# Reading mutations in a minibinder for ribonuclease P protein

The binder covers a surface of the ribonuclease P protein component from Hyphomicrobiales where a helix runs beside several strands, mixing basic and hydrophobic side chains. All structures and binding outcomes here are computational estimates, and none has been measured.

Target sequence: MLRLKKRSEFLAAARGVRLSRRGFVLQAIRRTPEDKDPARVGFTVTKKVGNAVIRNRVKRRLREVARLLGPEHLQSGWDYVLIGKYGALHLPFDSLCADFKGCVRDLASGKTDAKRRASGRSGHRKTSAGGSHLSGKPAGRNSQSSS

Starting binder, 94 residues: MSYREIIRRLENILEALYRMYRGEEVDEVEIIDAMIEILAEGPEDGDKEGMLRGLENILSRVRSLYRRAEPRYREIILEMILVVEKLIRIVRSQ

The binder's helix 2 lies across target R7, F10, L11 and A14 and reaches R18, T46, K47, K48 and I83. Its helix 4 meets target L11, R15 and G16. Each mutant is made from, and compared with, the reference: the best binder so far, initially this one.

## D33E, A40D and E79V

Q: What follows from D33E and A40D in helix 2, with E79V in helix 4?

A: Predicted affinity is far lower, and no reliable complex emerges. In the reference, binder D33 and E79 form salt bridges with target R7 and R15, while A40 rests against target I83. Valine cannot form such a bridge, and aspartate may be uncomfortable beside isoleucine, but the effects cannot be separated.

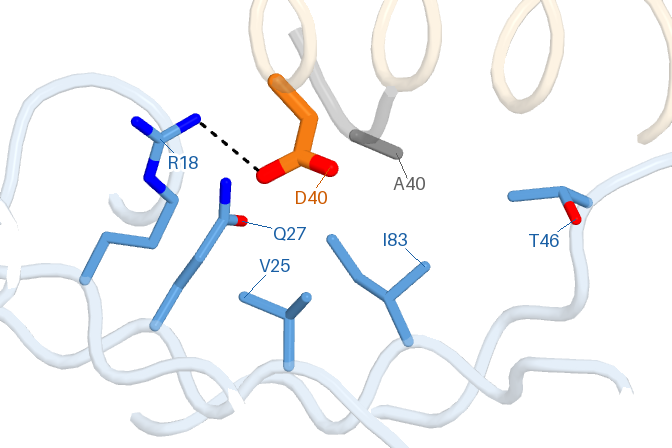
A40D near target R18, Q27, T46 and I83, with the old side chain gray, the new one orange and target residues blue. The close-ups each come from a single predicted structure, whose polar contacts are dashed; the text follows the consensus of the predictions, so the two can differ.

## E79F

Q: How does the binder fare with E79F alone?

A: This mutation is predicted to impair binding severely, leaving the binder's placement uncertain. Binder E79 lies against target L11 and pairs with R15. Phenylalanine might seem a natural partner for leucine, but its rigid ring may fit poorly where a flexible, charged chain sat.

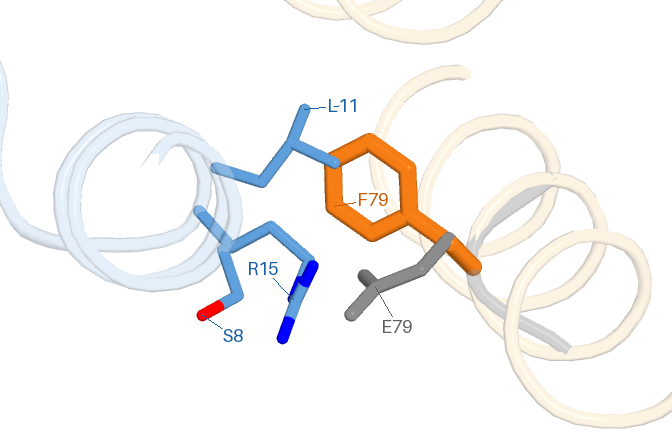
E79F overlaid on the reference complex, near target S8, L11 and R15.

## P43T

Q: What does P43T do in the loop after helix 2?

A: Predicted affinity is about the same, so the reference stays. The binder repositions, but neither proline nor threonine makes a lasting contact with the target.

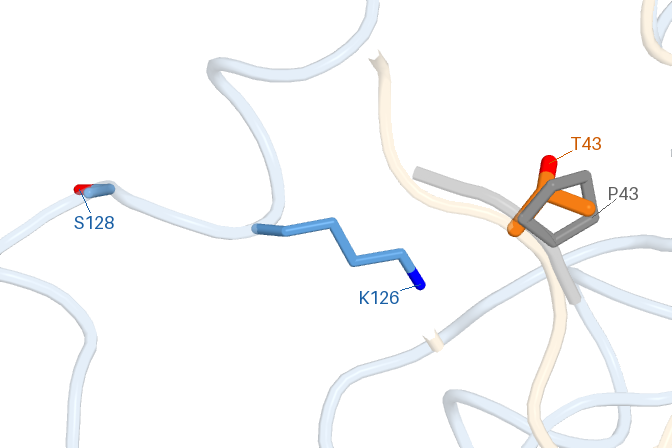
P43T with target K126 and S128.

## P43L

Q: What about P43L at the same position?

A: It is expected to reduce affinity sharply, with no dependable binding arrangement. Binder P43 has no persistent target contact to lose, so contacts do not explain this. Since threonine is tolerated, leucine's greater hydrophobic bulk may matter more than the loss of proline.

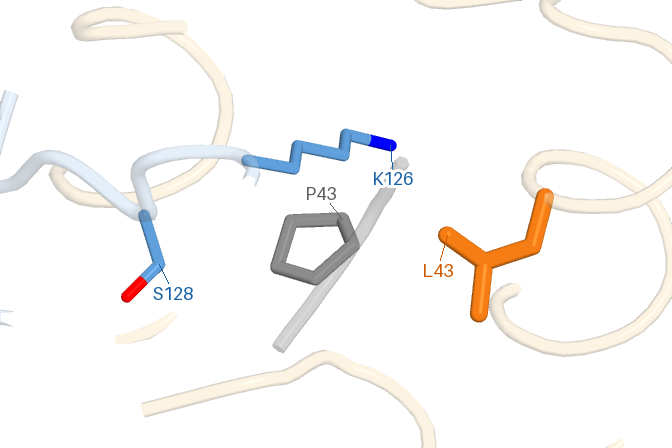
P43L overlaid on the reference complex, with target K126 and S128.

## I36S, R89L and I90L

Q: What happens when I36S in helix 2 joins R89L and I90L in helix 4?

A: Predicted affinity is lower. Binder I36 nestles among target R7, F10 and L11, whereas serine only grazes L11. In the shifted complex, binder L89 stays off the target, L90 brushes target R18, and binder S93 gains contact with target A114. Lost hydrophobic packing at 36 is the likeliest cause, though it is not isolated.

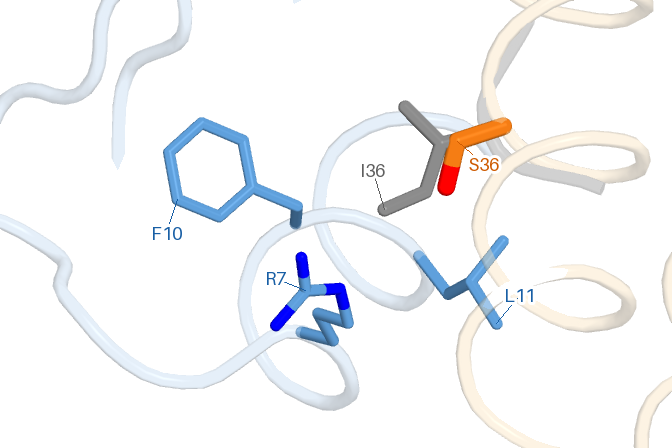
I36S beside target R7, F10 and L11.

## V29I, L39I and E79K

Q: How do V29I and L39I in helix 2 combine with E79K?

A: Together they leave predicted affinity essentially unchanged and are not kept. Although the binder moves, I29 still meets target R7, and I39 preserves the contact with target A14 and the backbone hydrogen bond to R18. Binder K79 gives up the bridge to target R15 and lies against S8 and L11. That bridge therefore seems dispensable, at least in this combination.

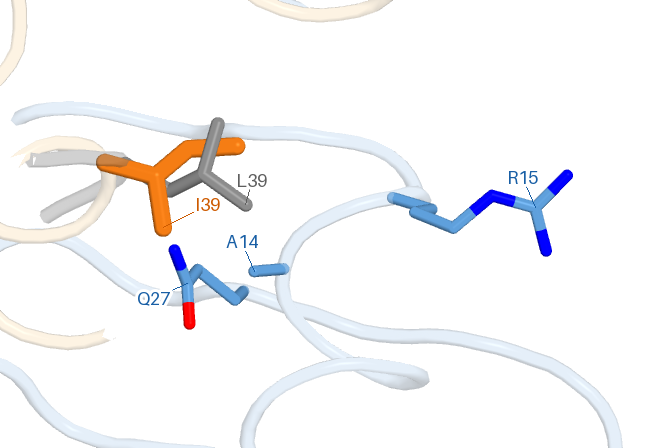
L39I beside target A14, R15 and Q27.

## A40F

Q: What is the effect of A40F alone?

A: Predicted affinity is much lower, and the model finds no convincing complex. Binder A40 sets its methyl group against target I83 while its backbone hydrogen-bonds to target R18. Such a close approach probably leaves no room for a ring, even a hydrophobic one.

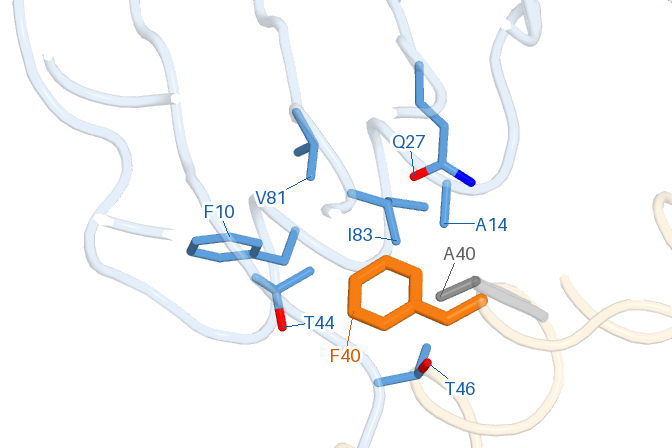
A40F among target F10, A14, Q27, T44, T46 and I83.

## E41H

Q: What does E41H do at the end of helix 2?

A: It is predicted to impair binding. Binder E41 lies against target T46 and K48. Histidine keeps the backbone hydrogen bond to target R18 and adds a hydrogen bond to K48, but loses T46. The binder also shifts, and its E37 loses a hydrogen bond to the backbone of target K47. An acidic chain may suit this lysine-rich edge better.

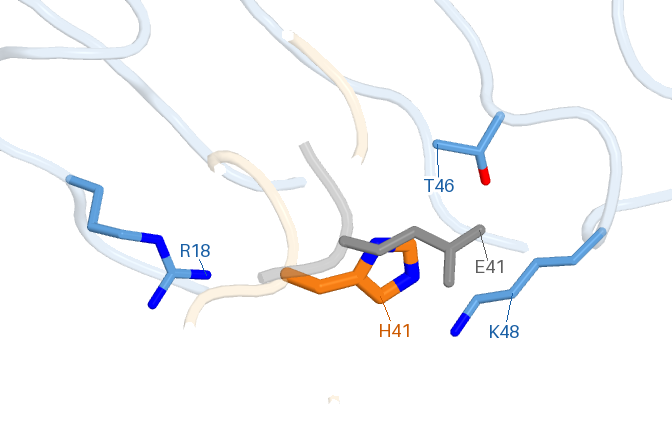
E41H beside target R18, T46 and K48.

## D45P

Q: How does D45P fare in the loop after helix 2?

A: It is expected to enhance affinity, and this mutant becomes the reference. The binder settles differently, yet neither residue at 45 holds a consistent target contact. Proline restricts the backbone and might favor a useful loop shape, but contacts alone do not explain the gain.

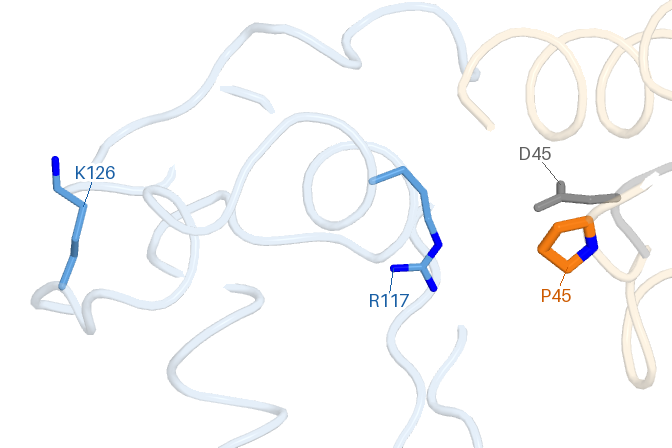
D45P with target R117 and K126.

## M35Y, A40D and S93H

Q: What comes of M35Y and A40D in helix 2, plus S93H in helix 4?

A: The trio is predicted to impair binding greatly, and no trustworthy complex results. In the reference, binder M35 contacts target L11, A40 contacts I83, and S93 contacts A114. Every replacement is larger, so crowding is plausible. A40D recurs as a suspect, again without being isolated.

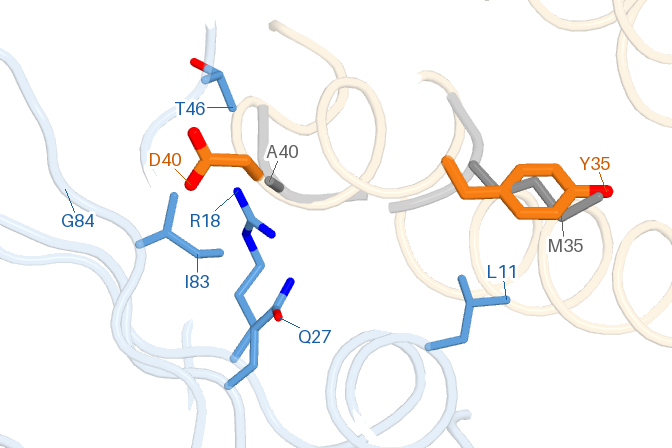
A40D and M35Y overlaid on the reference complex, near target L11, R18, Q27 and I83.

## I36V, A40I and E41D

Q: What if helix 2 takes I36V, A40I and E41D?

A: Predicted affinity is far lower, with the binding arrangement unresolved. Valine offers less surface to target R7, F10 and L11, isoleucine adds branched bulk beside target I83, and aspartate has less reach toward target T46 and K48. Chemically similar replacements can still have unsuitable shapes, and any of these could contribute.

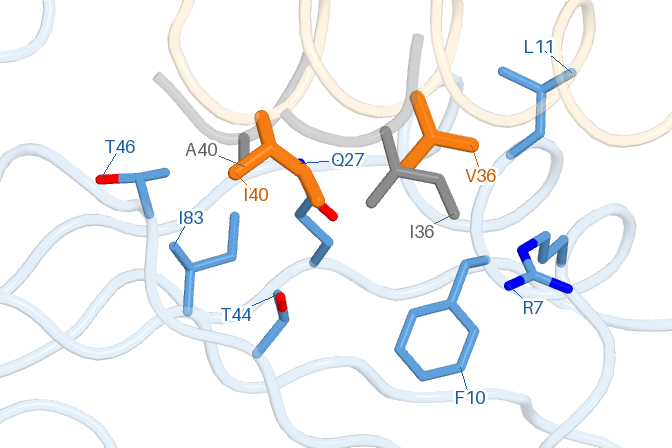
A40I and I36V near target R7, F10, L11, T44 and I83.

## E44D, L82M and K86L

Q: How does E44D in the loop combine with L82M and K86L in helix 4?

A: The combination is expected to reduce affinity. Binder positions 82 and 86 still lie against target R15, but leucine cannot make the hydrogen bond that K86 donated to the backbone of target G16. The shorter D44 loses a faint contact with target K48. As the binder shifts, its E41 gains a hydrogen bond to target T46, which apparently does not compensate.

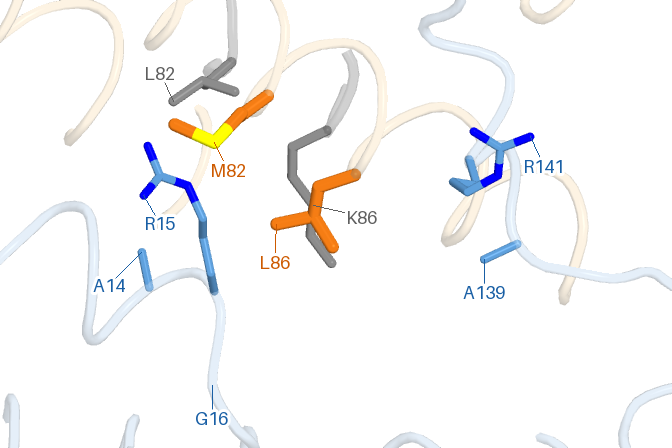
K86L and L82M near target A14, R15 and G16.

## V29E, Y73K and I90L

Q: What follows from V29E in helix 2, with Y73K and I90L in helix 4?

A: Predicted affinity is higher, and all three mutations enter the reference alongside D45P. Binder E29 keeps valine's contact with target R7 and adds a salt bridge. Position 73 stays away from the target, L90 skims target R18, and the backbone of binder S93 gains a hydrogen bond to target R117. Charge pairing with R7 is an appealing explanation, but no mutant tests it alone.

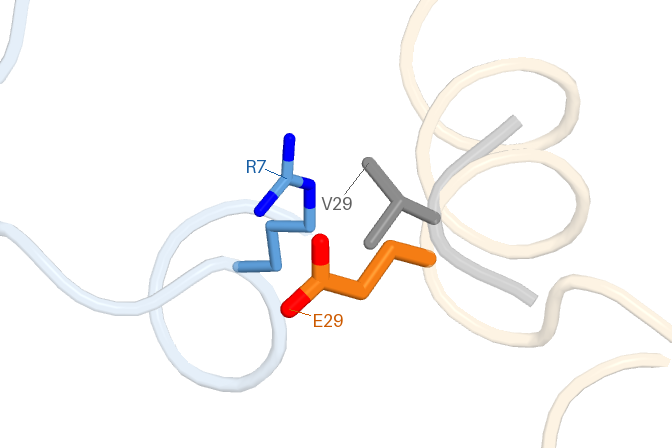
V29E beside target R7.

## R9E, N12K and R89E

Q: What do R9E and N12K in helix 1 do together with R89E?

A: They are expected to reduce affinity drastically, and the binder cannot be placed with confidence. Binder R9 and N12 have no regular target contacts, and R89 only brushes target R15, so contacts explain little. The altered charges might disturb the binder's own helices.

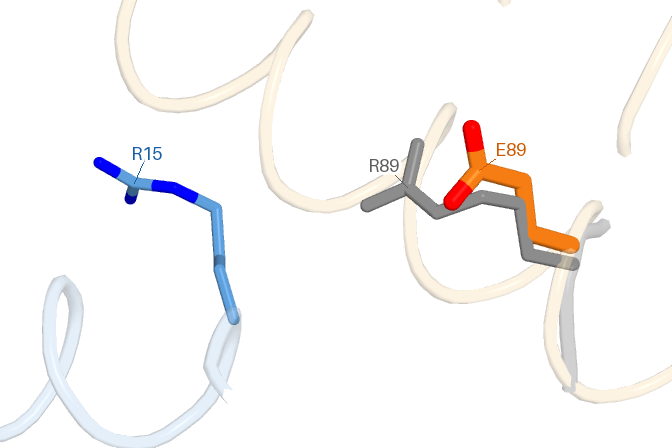
R89E overlaid on the reference complex, beside target R15.

## E29L, A40L and E79L

Q: How does the binder respond to the leucines of E29L, A40L and E79L?

A: Predicted affinity is much lower, and no credible complex appears. Leucines at 29 and 79 cannot form the salt bridges to target R7 and R15. Earlier designs managed without one or the other, which casts suspicion on extra bulk at 40 beside target I83, without proving it responsible.

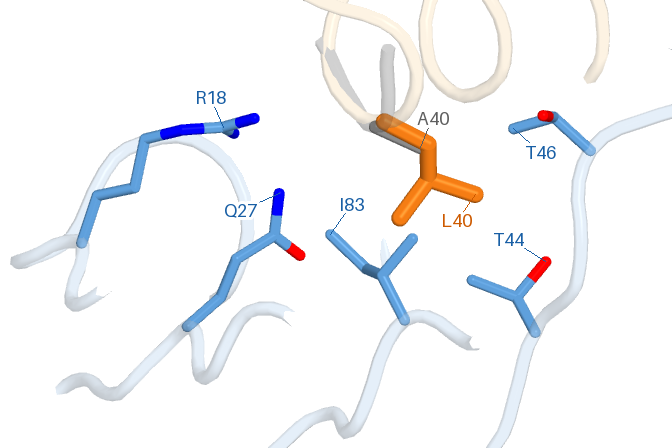
A40L overlaid on the reference complex, near target R18, Q27, T44, T46 and I83.

## A40S, E41Y and S93L

Q: What results from A40S and E41Y in helix 2, with S93L?

A: This mutant is predicted to impair binding. Binder S40 still meets target I83 but loses the backbone hydrogen bond to R18. Y41 keeps contact with target T46 and K48, and L93 with target A114 and R117. Nearby, binder E37 loses its hold on target T46 and K47, and binder E44 its salt bridge to target K48. The changes at 40 and 41 may unsettle this polar network.

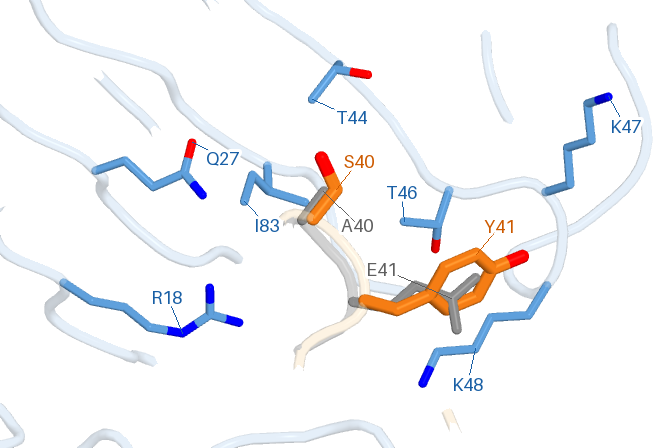
A40S and E41Y near target R18, T46, K47, K48 and I83.

## D33Y, L39Q and E41D

Q: What happens with D33Y, L39Q and E41D, all in helix 2?

A: Predicted affinity is far lower, without a well-defined complex. Tyrosine removes the charge that binder D33 pairs with target R7, glutamine puts a polar group where L39 meets target A14, and aspartate shortens the chain beside target T46 and K48. Their shares in the loss are unknown.

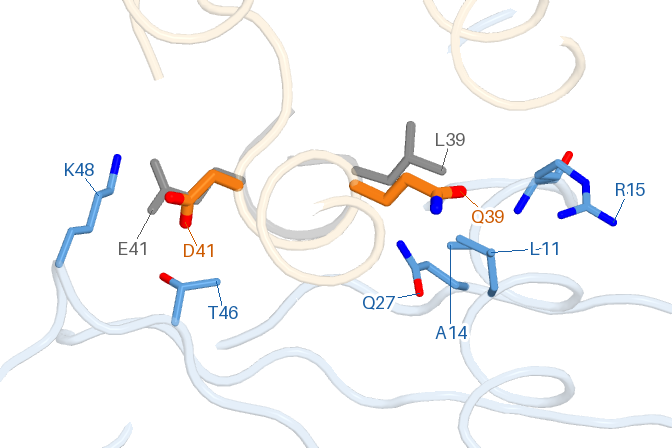
L39Q and E41D overlaid on the reference complex, near target A14, R15, T46 and K48.

## What this target wants

The best design carries V29E, D45P, Y73K and I90L. Its predicted affinity is far higher than the starting binder's, and its interface is confidently modelled.

Final sequence: MSYREIIRRLENILEALYRMYRGEEVDEEEIIDAMIEILAEGPEPGDKEGMLRGLENILSRVRSLYRRAEPRKREIILEMILVVEKLIRLVRSQ

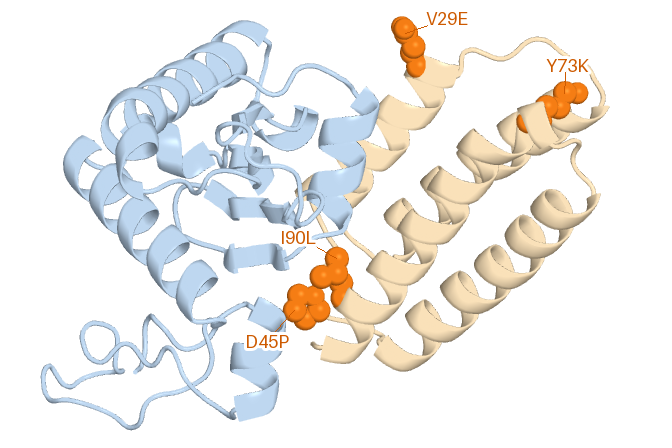
The final complex, with the target pale blue, the binder pale orange and side chains changed from the start as orange spheres.

The predictions favor a hydrophobic center: binder I32, M35, I36 and V83 around target L11, with L39 against target A14 and a small alanine at 40 against target I83. Acidic residues border it, with binder E29 and D33 at target R7, and E37, E41 and E44 along target T46, K47 and K48. On helix 4, binder E79, L82 and K86 flank target R15, with K86 also hydrogen-bonding to the backbone of target G16, while S93 reaches target A114 and R117. Proline is favored at binder position 45, although it makes no lasting contact.

The clearest changes to avoid, each tested alone, are phenylalanine at 40 or 79, histidine at 41 and leucine at 43. With less certainty, the predictions also discourage other large side chains at 40, smaller ones at 36, and removing the hydrogen-bond donor at 86.